# Side-chain replacements in a nanobody designed against YtoQ

The target is YtoQ, an uncharacterized protein from Bacillus subtilis. The binding site is a largely helical surface with an adjoining loop, where aromatic and aliphatic side chains lie among polar and charged ones.

Target sequence: MEFIVYLAGEIHSNWREEIKEKTKSLKLPITFVGPMENHDRSDNIGEEIMGVQPNAVLKDDKASDINNFRTAVLMNKADFVIALFGEKYKQWNTAMDASYAIAKGKPLIIIRPESLHHPLKELSNKANITVETVNQAIKALSYLFETE

The binder is a 121-residue nanobody with the starting sequence: EVKLVESGGGLVQPGGSLRLSCAASGRIFRILAMGWYRQTPGKQRDLVAGIFLLGITMYGDSVKGRFTISRDNTKNTVYLQMNSLKPEDTAVYYCAAQIQYSDGYATREYWGQGTQVTVSS

The predicted pose of the binder on its target:
């Protein structure tokens, strides 16, 4: 049985690679999906598919449409969501993704530093699990597949 | 096609109150997130408050307990009640929203023009 897991969160660290590598070494039946991490790819995809646009606004609109389509498909296919909060700008987008997961009844693991306990209290109260590290999240995933 | 219209900024004494509002209009299927960021010169934009699906709220540490975000879904409007204002709250406040324009998760980010809040002694 293979699960699809959406990884929501900041893109400035290697946390996605860390979780992918560790789940692979544990042979957990999980495929991870998430946003396009290559900014040049995501910024230029509209023109690549639909041709050069007459101005920057239309270029951004076309890229946004295609990236939003990608997110809609991947998030809706996910069996559950892991949302990692950093201490800076990504809180908004990650909070939106986490609240969407909760609203759609998808199980949710929140990974956040202790310093974000207060700002994320409402989200954490509605999530299934809140942990502080990737390793703790991986332990929860290992337990999910434990048959004994 | 979607517009965010802000109001309520201005000059206030320390300890005073202001109420910001932000109304979203245009082609809207569902608002996934709405709220405010603020920016002072030479600094990055900081999250002030956000309201999400199911009425879930999130506040920046420096404003928690003093600011309250609320929403009127019938008007696609959010309000920020700002109490016990401090000189440190002086900033340009930007309304931000993530708005779904069709059934699905496809969203687009919108920003208001910004409104100045000045708290001076």
């Amino acid at each position: 049985m293979e699960f699809i897991v959406y990884l929501a969160g900041e893109i400035h660290s290697n946390w996605r690679e860390e979780i992918k590598e560790k789940t692979k070494s544990l042979k957990l039946p999980i495929t991870f999906v998430g946003p396009m991490e290559n900014h040049d790819r995501s910024d230029n995809i509209g023109e690549e598919i639909m041709g050069v646009q007459p101005n920057a606004v239309l270029k951004d609109d076309k890229a946004s449409d295609i990236n939003n389509f990608r997110t809609a498909v991947l998030m809706n296919k996910a069996d559950f969501v892991i949302a990692l909060f950093g201490e800076k700008y990504k809180q908004w987008n990650t909070a939106m993704d986490a609240s969407y997961a909760i609203a759609k009844g998808k199980p949710l693991i929140i990974i956040r530093p202790e310093s974000l306990h207060h700002p994320l209290k409402e989200l954490s109260n509605k999530a299934n699990i809140t942990v502080e590290t990737v390793n703790q999240a991986i332990k929860a995933l290992s337990y999910l597949f434990e048959t004994e | 096609e979607v517009k965010l219209v802000e109001s309520g900024g201005g000059l206030v004494q320390p300890g005073g109150s202001l109420r910001l509002s932000c109304a979203a209009s245009g082609r809207i299927f569902r608002i996934l997130a709405m709220g405010w960021y603020r920016q002072t010169p030479g600094k990055q934009r900081d999250l002030v408050a956000g309201i999400f699906l199911l009425g879930i709220t999130m506040y920046g540490d420096s404003v928690k307990g003093r600011f309250t975000i609320s929403r009127d879904n019938t008007k696609n409007t959010v309000y920020l009640q700002m109490n016990s204002l401090k000189p440190e709250d002086t900033a340009v406040y930007y309304c931000a929203a993530q708005i779904q324009y069709s059934d699905g998760y496809a969203t687009r980010e919108y920003w208001g023009q910004g409104t100045q809040v000045t708290v001076s002694s």

Residues are numbered sequentially along each chain, rather than by an antibody scheme. All structures and outcomes here are computed predictions, untested by experiment. Each candidate is made from, and compared with, the best design so far, called the parent sequence.

## Ala106Leu

Binder Ala106, in CDR3, only grazes target Asn68. The prediction for leucine here is essentially unchanged binding, and the parent sequence stays. Leu106 reaches target Asp65 and Phe69, but other contacts rearrange, possibly offsetting the added packing.

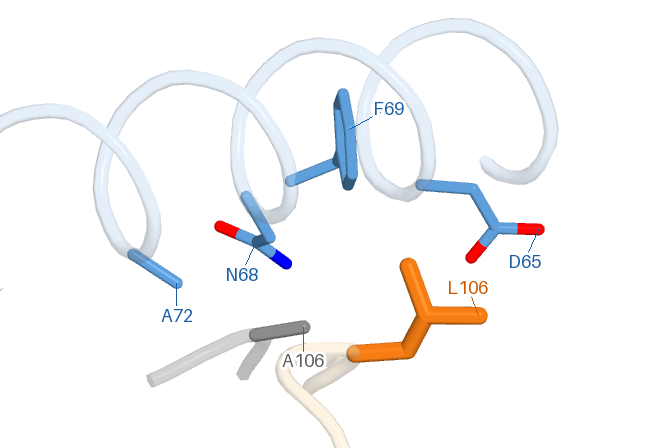
Ala106Leu is shown near target Asp65, Asn68, Phe69 and Ala72, with the old side chain gray, the new one orange and target residues blue. Dashes in these pictures mark polar contacts in a single prediction; the text follows the consensus of the predictions, so the two can differ.

## Thr107Gly

Thr107, in CDR3, hydrogen-bonds through its backbone to target Asn68. Glycine leaves the modelled binder about as sticky as before and is not adopted. The bond survives, which suggests that the threonine side chain contributes little in this setting.

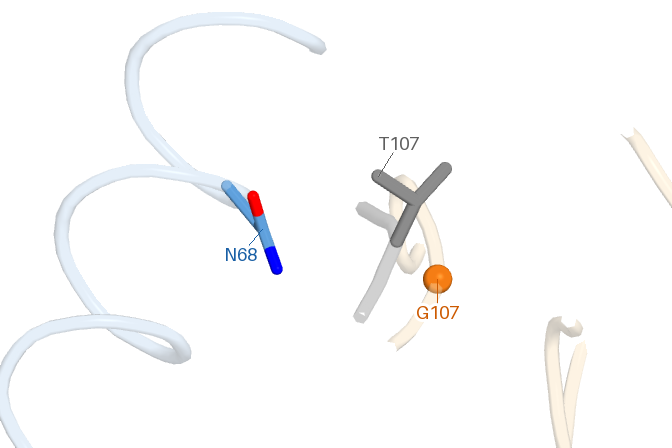
Thr107Gly is shown beside target Asn68.

## Gly104Thr, Ala106Leu and Thr107Asn

In CDR3, Gly104 has no stable target contact, Ala106 grazes target Asn68, and the Thr107 backbone bonds to that same residue. Together, the replacements appear to improve predicted binding, and this candidate becomes the parent sequence.

Thr104 brushes target Tyr100, Leu106 rests against target Asn68, Phe69 and Ala72, and Asn107 keeps the backbone bond. Binder Met58 and Tyr59 also reach target Tyr89, and binder Gln98 meets target Trp92. The loop may sit better as a whole, but no single replacement can be credited, and Ala106Leu alone is about neutral.

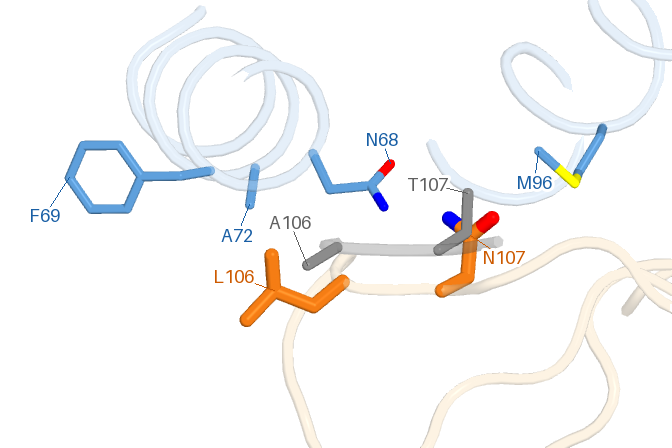
Ala106Leu and Thr107Asn are shown with target Asn68, Phe69, Ala72 and Met96.

## Ala33Gly

Ala33, in CDR1, lies against target Trp92 and Met96. Were the binder to take on glycine here, the expected result would be weaker binding, so alanine stays. Gly33 retains only a faint contact with Trp92, and binder Gln98 loses its packing on that ring. The alanine methyl group probably fills a small hydrophobic space.

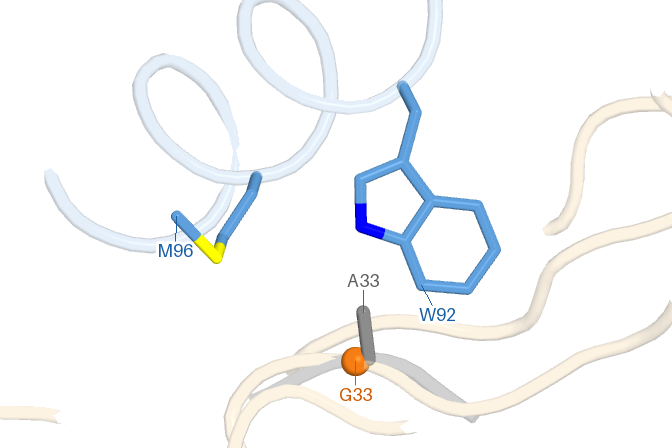
Ala33Gly is shown with target Trp92 and Met96.

## Gly35Val

Gly35, in CDR1, makes marginal contact with target Trp92. Computed binding worsens with valine, and the candidate is dropped. Val35 finds no lasting target contact, while binder Ala33, Tyr37 and Gln98 all lose their packing against Trp92. The branched side chain may distort the surface that receives the ring.

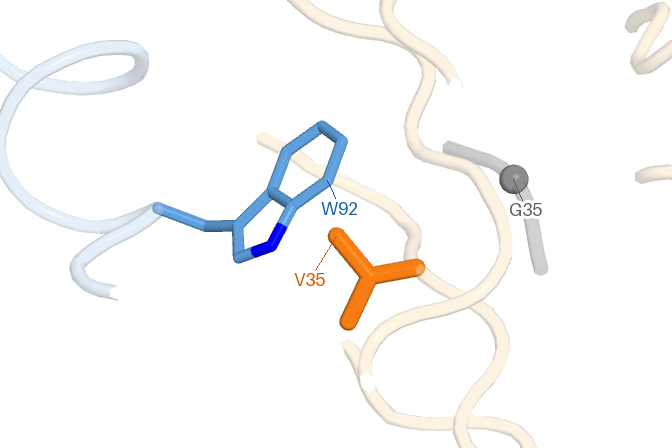
Gly35Val is shown beside target Trp92.

## Gln98Phe

Gln98, in CDR3, contacts target Trp92 and Met96. The model suggests that phenylalanine leaves affinity lower than before, so glutamine is retained. Phe98 touches the same pair, but binder Ala33 separates from target Met96, and binder Leu53 and Leu54 from target Ala103. Although its chemistry suits the patch, the rigid ring may displace its neighbours.

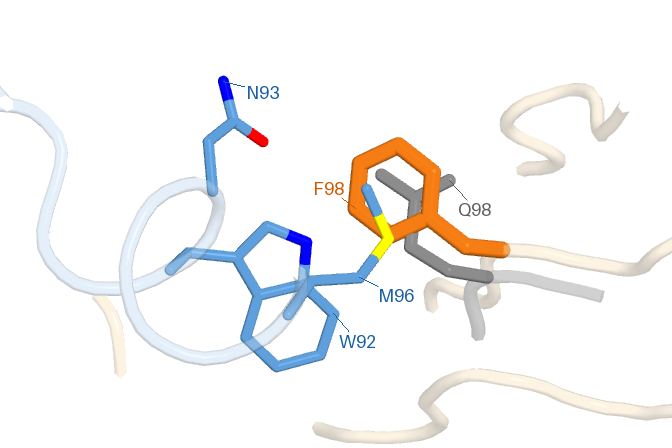
Gln98Phe is shown with target Trp92, Asn93 and Met96.

## Leu106Pro

Leu106, in CDR3, covers target Asn68, Phe69 and Ala72. The prediction for proline is greatly reduced binding, and the parent sequence stands. Pro106 keeps only the Phe69 contact, and binder Met58 and Tyr59 release target Tyr89. Since the small alanine performs about as well as leucine in the starting design, proline's backbone constraint may matter more than its size.

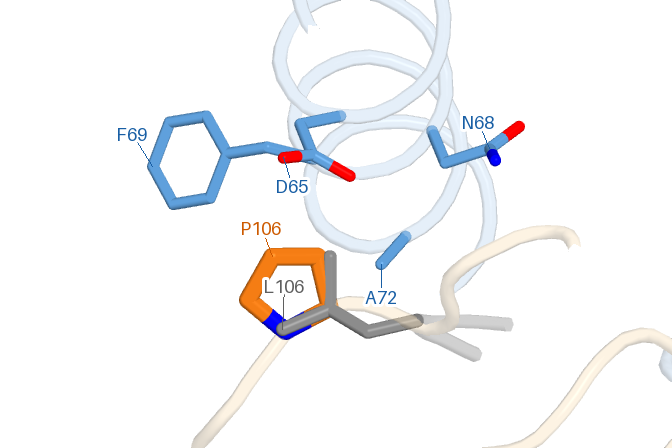
Leu106Pro is shown with target Asp65, Asn68, Phe69 and Ala72.

## Leu32Ile, Ala33Gly and Leu106Arg

In CDR1, Leu32 touches target Met96, and Ala33 touches target Trp92 and Met96; in CDR3, Leu106 meets target Asn68, Phe69 and Ala72. The replacements render the modelled binder far less sticky and are discarded.

The binder shifts on the target. Ile32 still contacts Met96, Gly33 only skims its former partners, and Arg106 hydrogen-bonds to target His39, Ser42 and the Met36 backbone. Arginine may suit the largely nonpolar patch poorly, but its effect is not isolated, and Ala33Gly is already unfavorable alone.

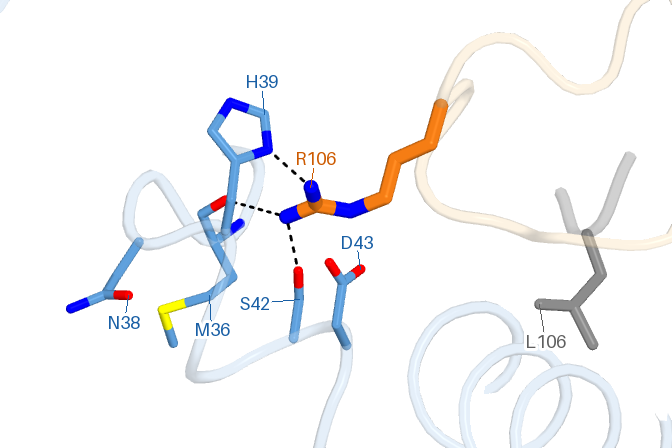
Leu106Arg is shown with target Met36, Asn38, His39, Ser42 and Asp43, with the old binder laid onto the new pose.

## Thr104Trp

Thr104, in CDR3, lightly touches target Tyr100. Tryptophan appears to impair predicted binding and is not kept. Trp104 makes no steady contact with the target, and binder Leu106 loses target Ala72. The large ring may disturb the loop without adding packing of its own.

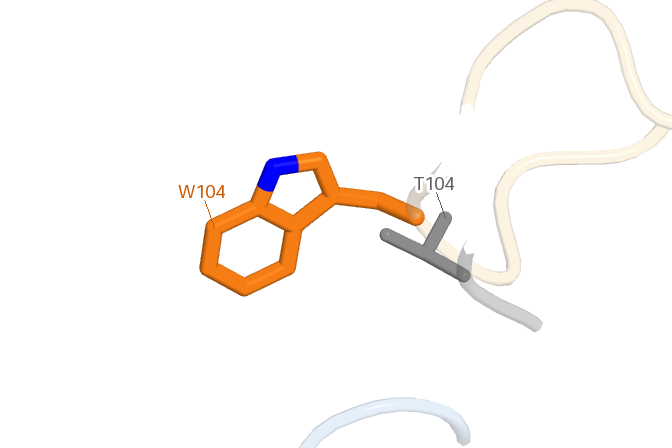
Thr104Trp is shown with no target residue close enough to be drawn.

## Ala33Trp

The methyl group of Ala33, in CDR1, sits against target Trp92 and Met96. Were tryptophan to replace it, a large loss of binding would be expected, so the parent sequence is unchanged. Trp33 contacts both residues, but binder Ile56, Gln98 and Tyr105 lose target Ser99, Trp92 and Thr71, respectively. With glycine also unfavorable, the space seems sized for a small side chain.

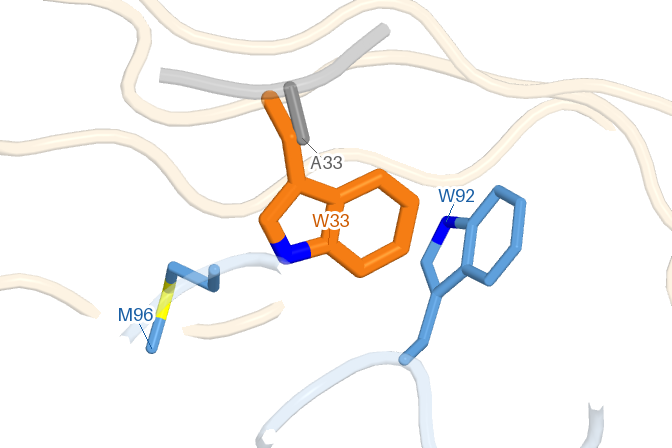
Ala33Trp is shown with target Trp92 and Met96.

## Thr57Arg

Thr57, in CDR2, hydrogen-bonds to target Glu122 through both backbone and side chain. Computed binding improves slightly with arginine, which enters the parent sequence. Arg57 keeps the backbone bond, lies against Glu122 and forms a salt bridge with it. Charge pairing probably explains the gain, perhaps tempered as binder Met58 and Tyr59 lose target Tyr89.

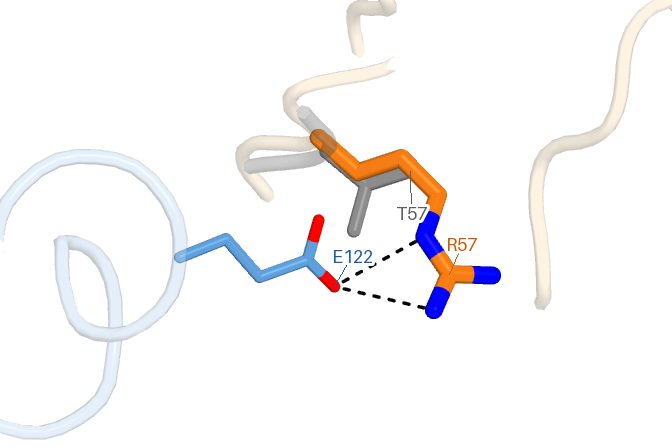
Thr57Arg is shown beside target Glu122.

## Met58Leu

Met58, in CDR2, contacts target Gln91, Ala95 and Leu120. The model suggests that leucine leaves affinity slightly higher, and it is carried forward. Leu58 retains only the Ala95 contact, so the contacts do not explain the gain. A less flexible side chain may cost less to hold in place.

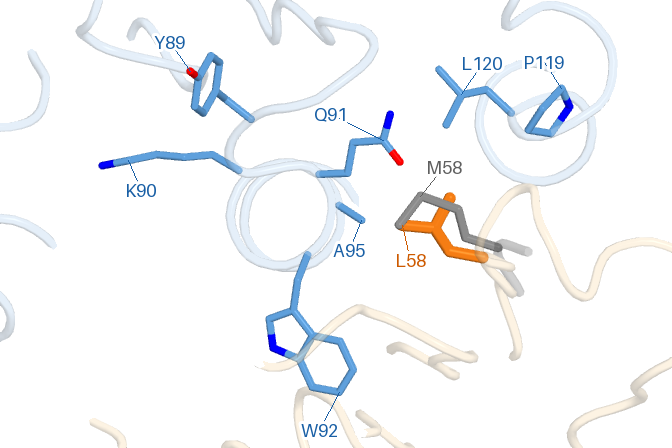
Met58Leu is shown with target Tyr89, Lys90, Gln91, Trp92, Ala95, Pro119 and Leu120.

## Ala33Gly, Ile56Leu and Arg57Thr

Ala33, in CDR1, meets target Trp92 and Met96. In CDR2, Ile56 lies against target Ser99, Leu123 and Lys126, and Arg57 pairs with target Glu122. The prediction for this candidate is much weaker binding, and it is set aside.

The binder cannot be placed reliably, so its new contacts are unknown. Earlier comparisons favor alanine at 33 and, slightly, arginine at 57, but the part played by Ile56Leu is unresolved.

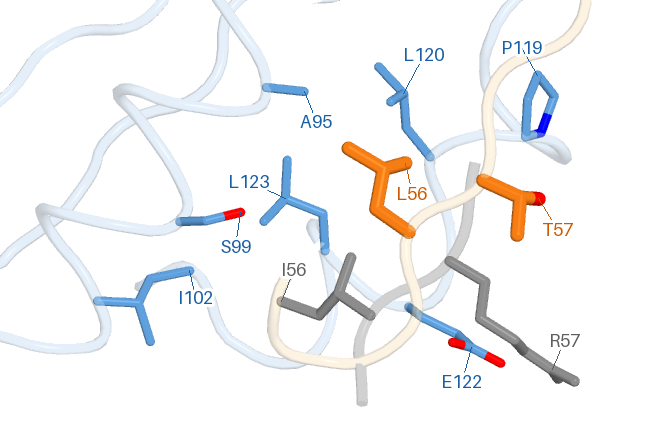
Ile56Leu and Arg57Thr are shown with target Ala95, Ser99, Ile102, Pro119, Leu120, Glu122 and Leu123.

## Gly50Leu

Gly50, in CDR2, just reaches target Trp92. Leucine makes the modelled binder far less sticky, so glycine remains. Leu50 packs against Trp92, but binder Ala33 and Tyr37 lose that ring, and Ala33 also loses target Met96. As at position 35, the absence of a side chain probably leaves room for the target tryptophan.

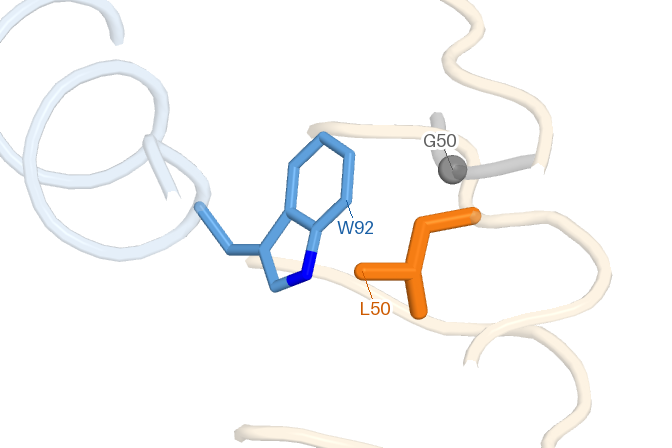
Gly50Leu is shown beside target Trp92.

## Ala33Val, Arg57His and Tyr105Ile

Ala33, in CDR1, touches target Trp92 and Met96, and Arg57, in CDR2, bridges to target Glu122. Tyr105, in CDR3, nestles among target Thr71, Ala72, Met75, Asp97 and Tyr100, hydrogen-bonding to the Asp97 side chain and the Met96 and Asp97 backbones. The replacements appear to impair predicted binding severely and are not adopted.

No dependable bound structure emerges. Isoleucine lacks tyrosine's ring and hydroxyl, histidine is shorter than arginine and mostly neutral, and valine may crowd position 33. Any of these could contribute.

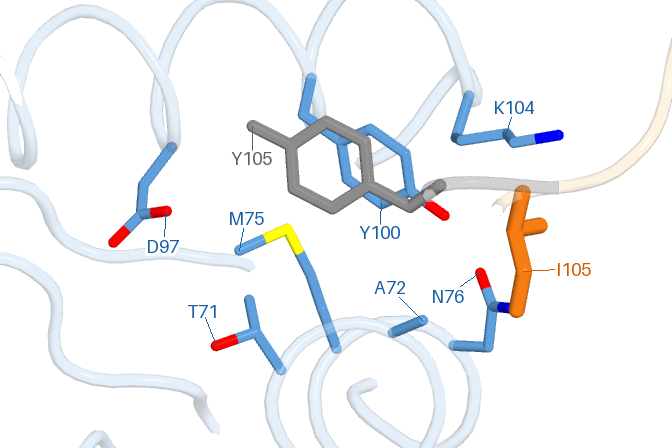
Tyr105Ile is shown with target Thr71, Ala72, Met75, Asn76, Asp97, Tyr100 and Lys104.

## Arg57Thr, Thr104Gly and Asn107Thr

Each replacement restores a starting residue. Arg57, in CDR2, pairs with target Glu122; in CDR3, Thr104 grazes target Tyr100, and Asn107 now only skims target Asn68 and Met96. Were the binder to revert at all three positions, the expected loss of binding would be large, so the parent sequence is retained.

Thr57 hydrogen-bonds to Glu122 without a salt bridge, Gly104 has no stable contact, and Thr107 hydrogen-bonds to Asn68. Binder Tyr105 loses its packing on target Asp97 and its bond to that residue's backbone. Because position 57 alone has only a slight effect earlier, Thr104 and Asn107 may help to seat CDR3, although their individual roles are not isolated.

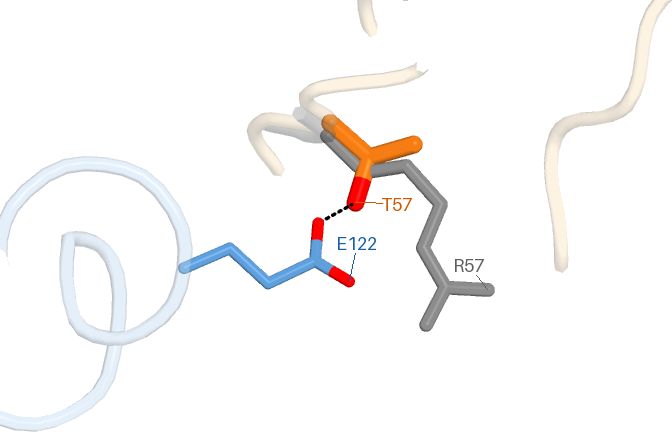
Arg57Thr is shown beside target Glu122.

## The final design and what the target favors

The best design carries Thr57Arg, Met58Leu, Gly104Thr, Ala106Leu and Thr107Asn. It is predicted to bind far better than the starting design, and its interface is modelled with confidence.

Final sequence: EVKLVESGGGLVQPGGSLRLSCAASGRIFRILAMGWYRQTPGKQRDLVAGIFLLGIRLYGDSVKGRFTISRDNTKNTVYLQMNSLKPEDTAVYYCAAQIQYSDTYLNREYWGQGTQVTVSS

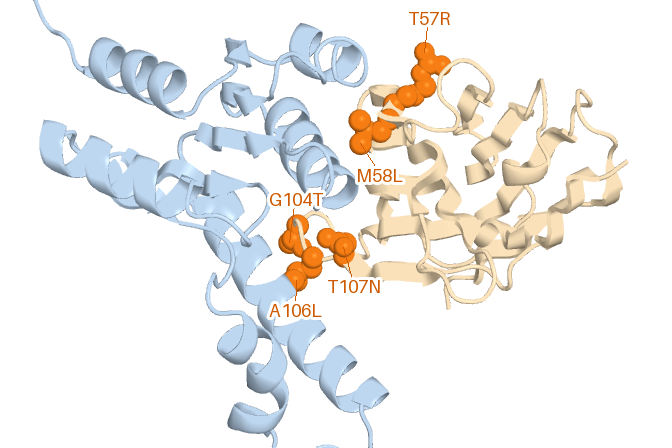
The final complex is shown with the target pale blue, the binder pale orange and the side chains that differ from the start as orange spheres.

The predictions favor a close-fitting, mostly hydrophobic surface around target Trp92 and Met96, formed by binder Leu32, Ala33, Tyr37, Leu47, Phe52 and Gln98. Fit seems to matter more than bulk here, with alanine preferred at 33, glycine at 35 and 50, and glutamine over phenylalanine at 98.

In CDR2, aliphatic Leu53, Leu54, Ile56 and Leu58 cover the target helices around Ala95, Ser99, Ala103 and Lys126. A positively charged arginine at 57 is slightly favored opposite target Glu122. In CDR3, Tyr105 supplies aromatic packing and hydrogen bonds around target Asp97, while nonpolar Leu106 covers target Phe69 and Ala72 and is favored in combination with Thr104 and Asn107.

The predictions argue against crowding target Trp92, removing the methyl group at binder position 33, or placing tryptophan at 104 or proline at 106. They also give little reason to seek a new contact that displaces the packing already around it.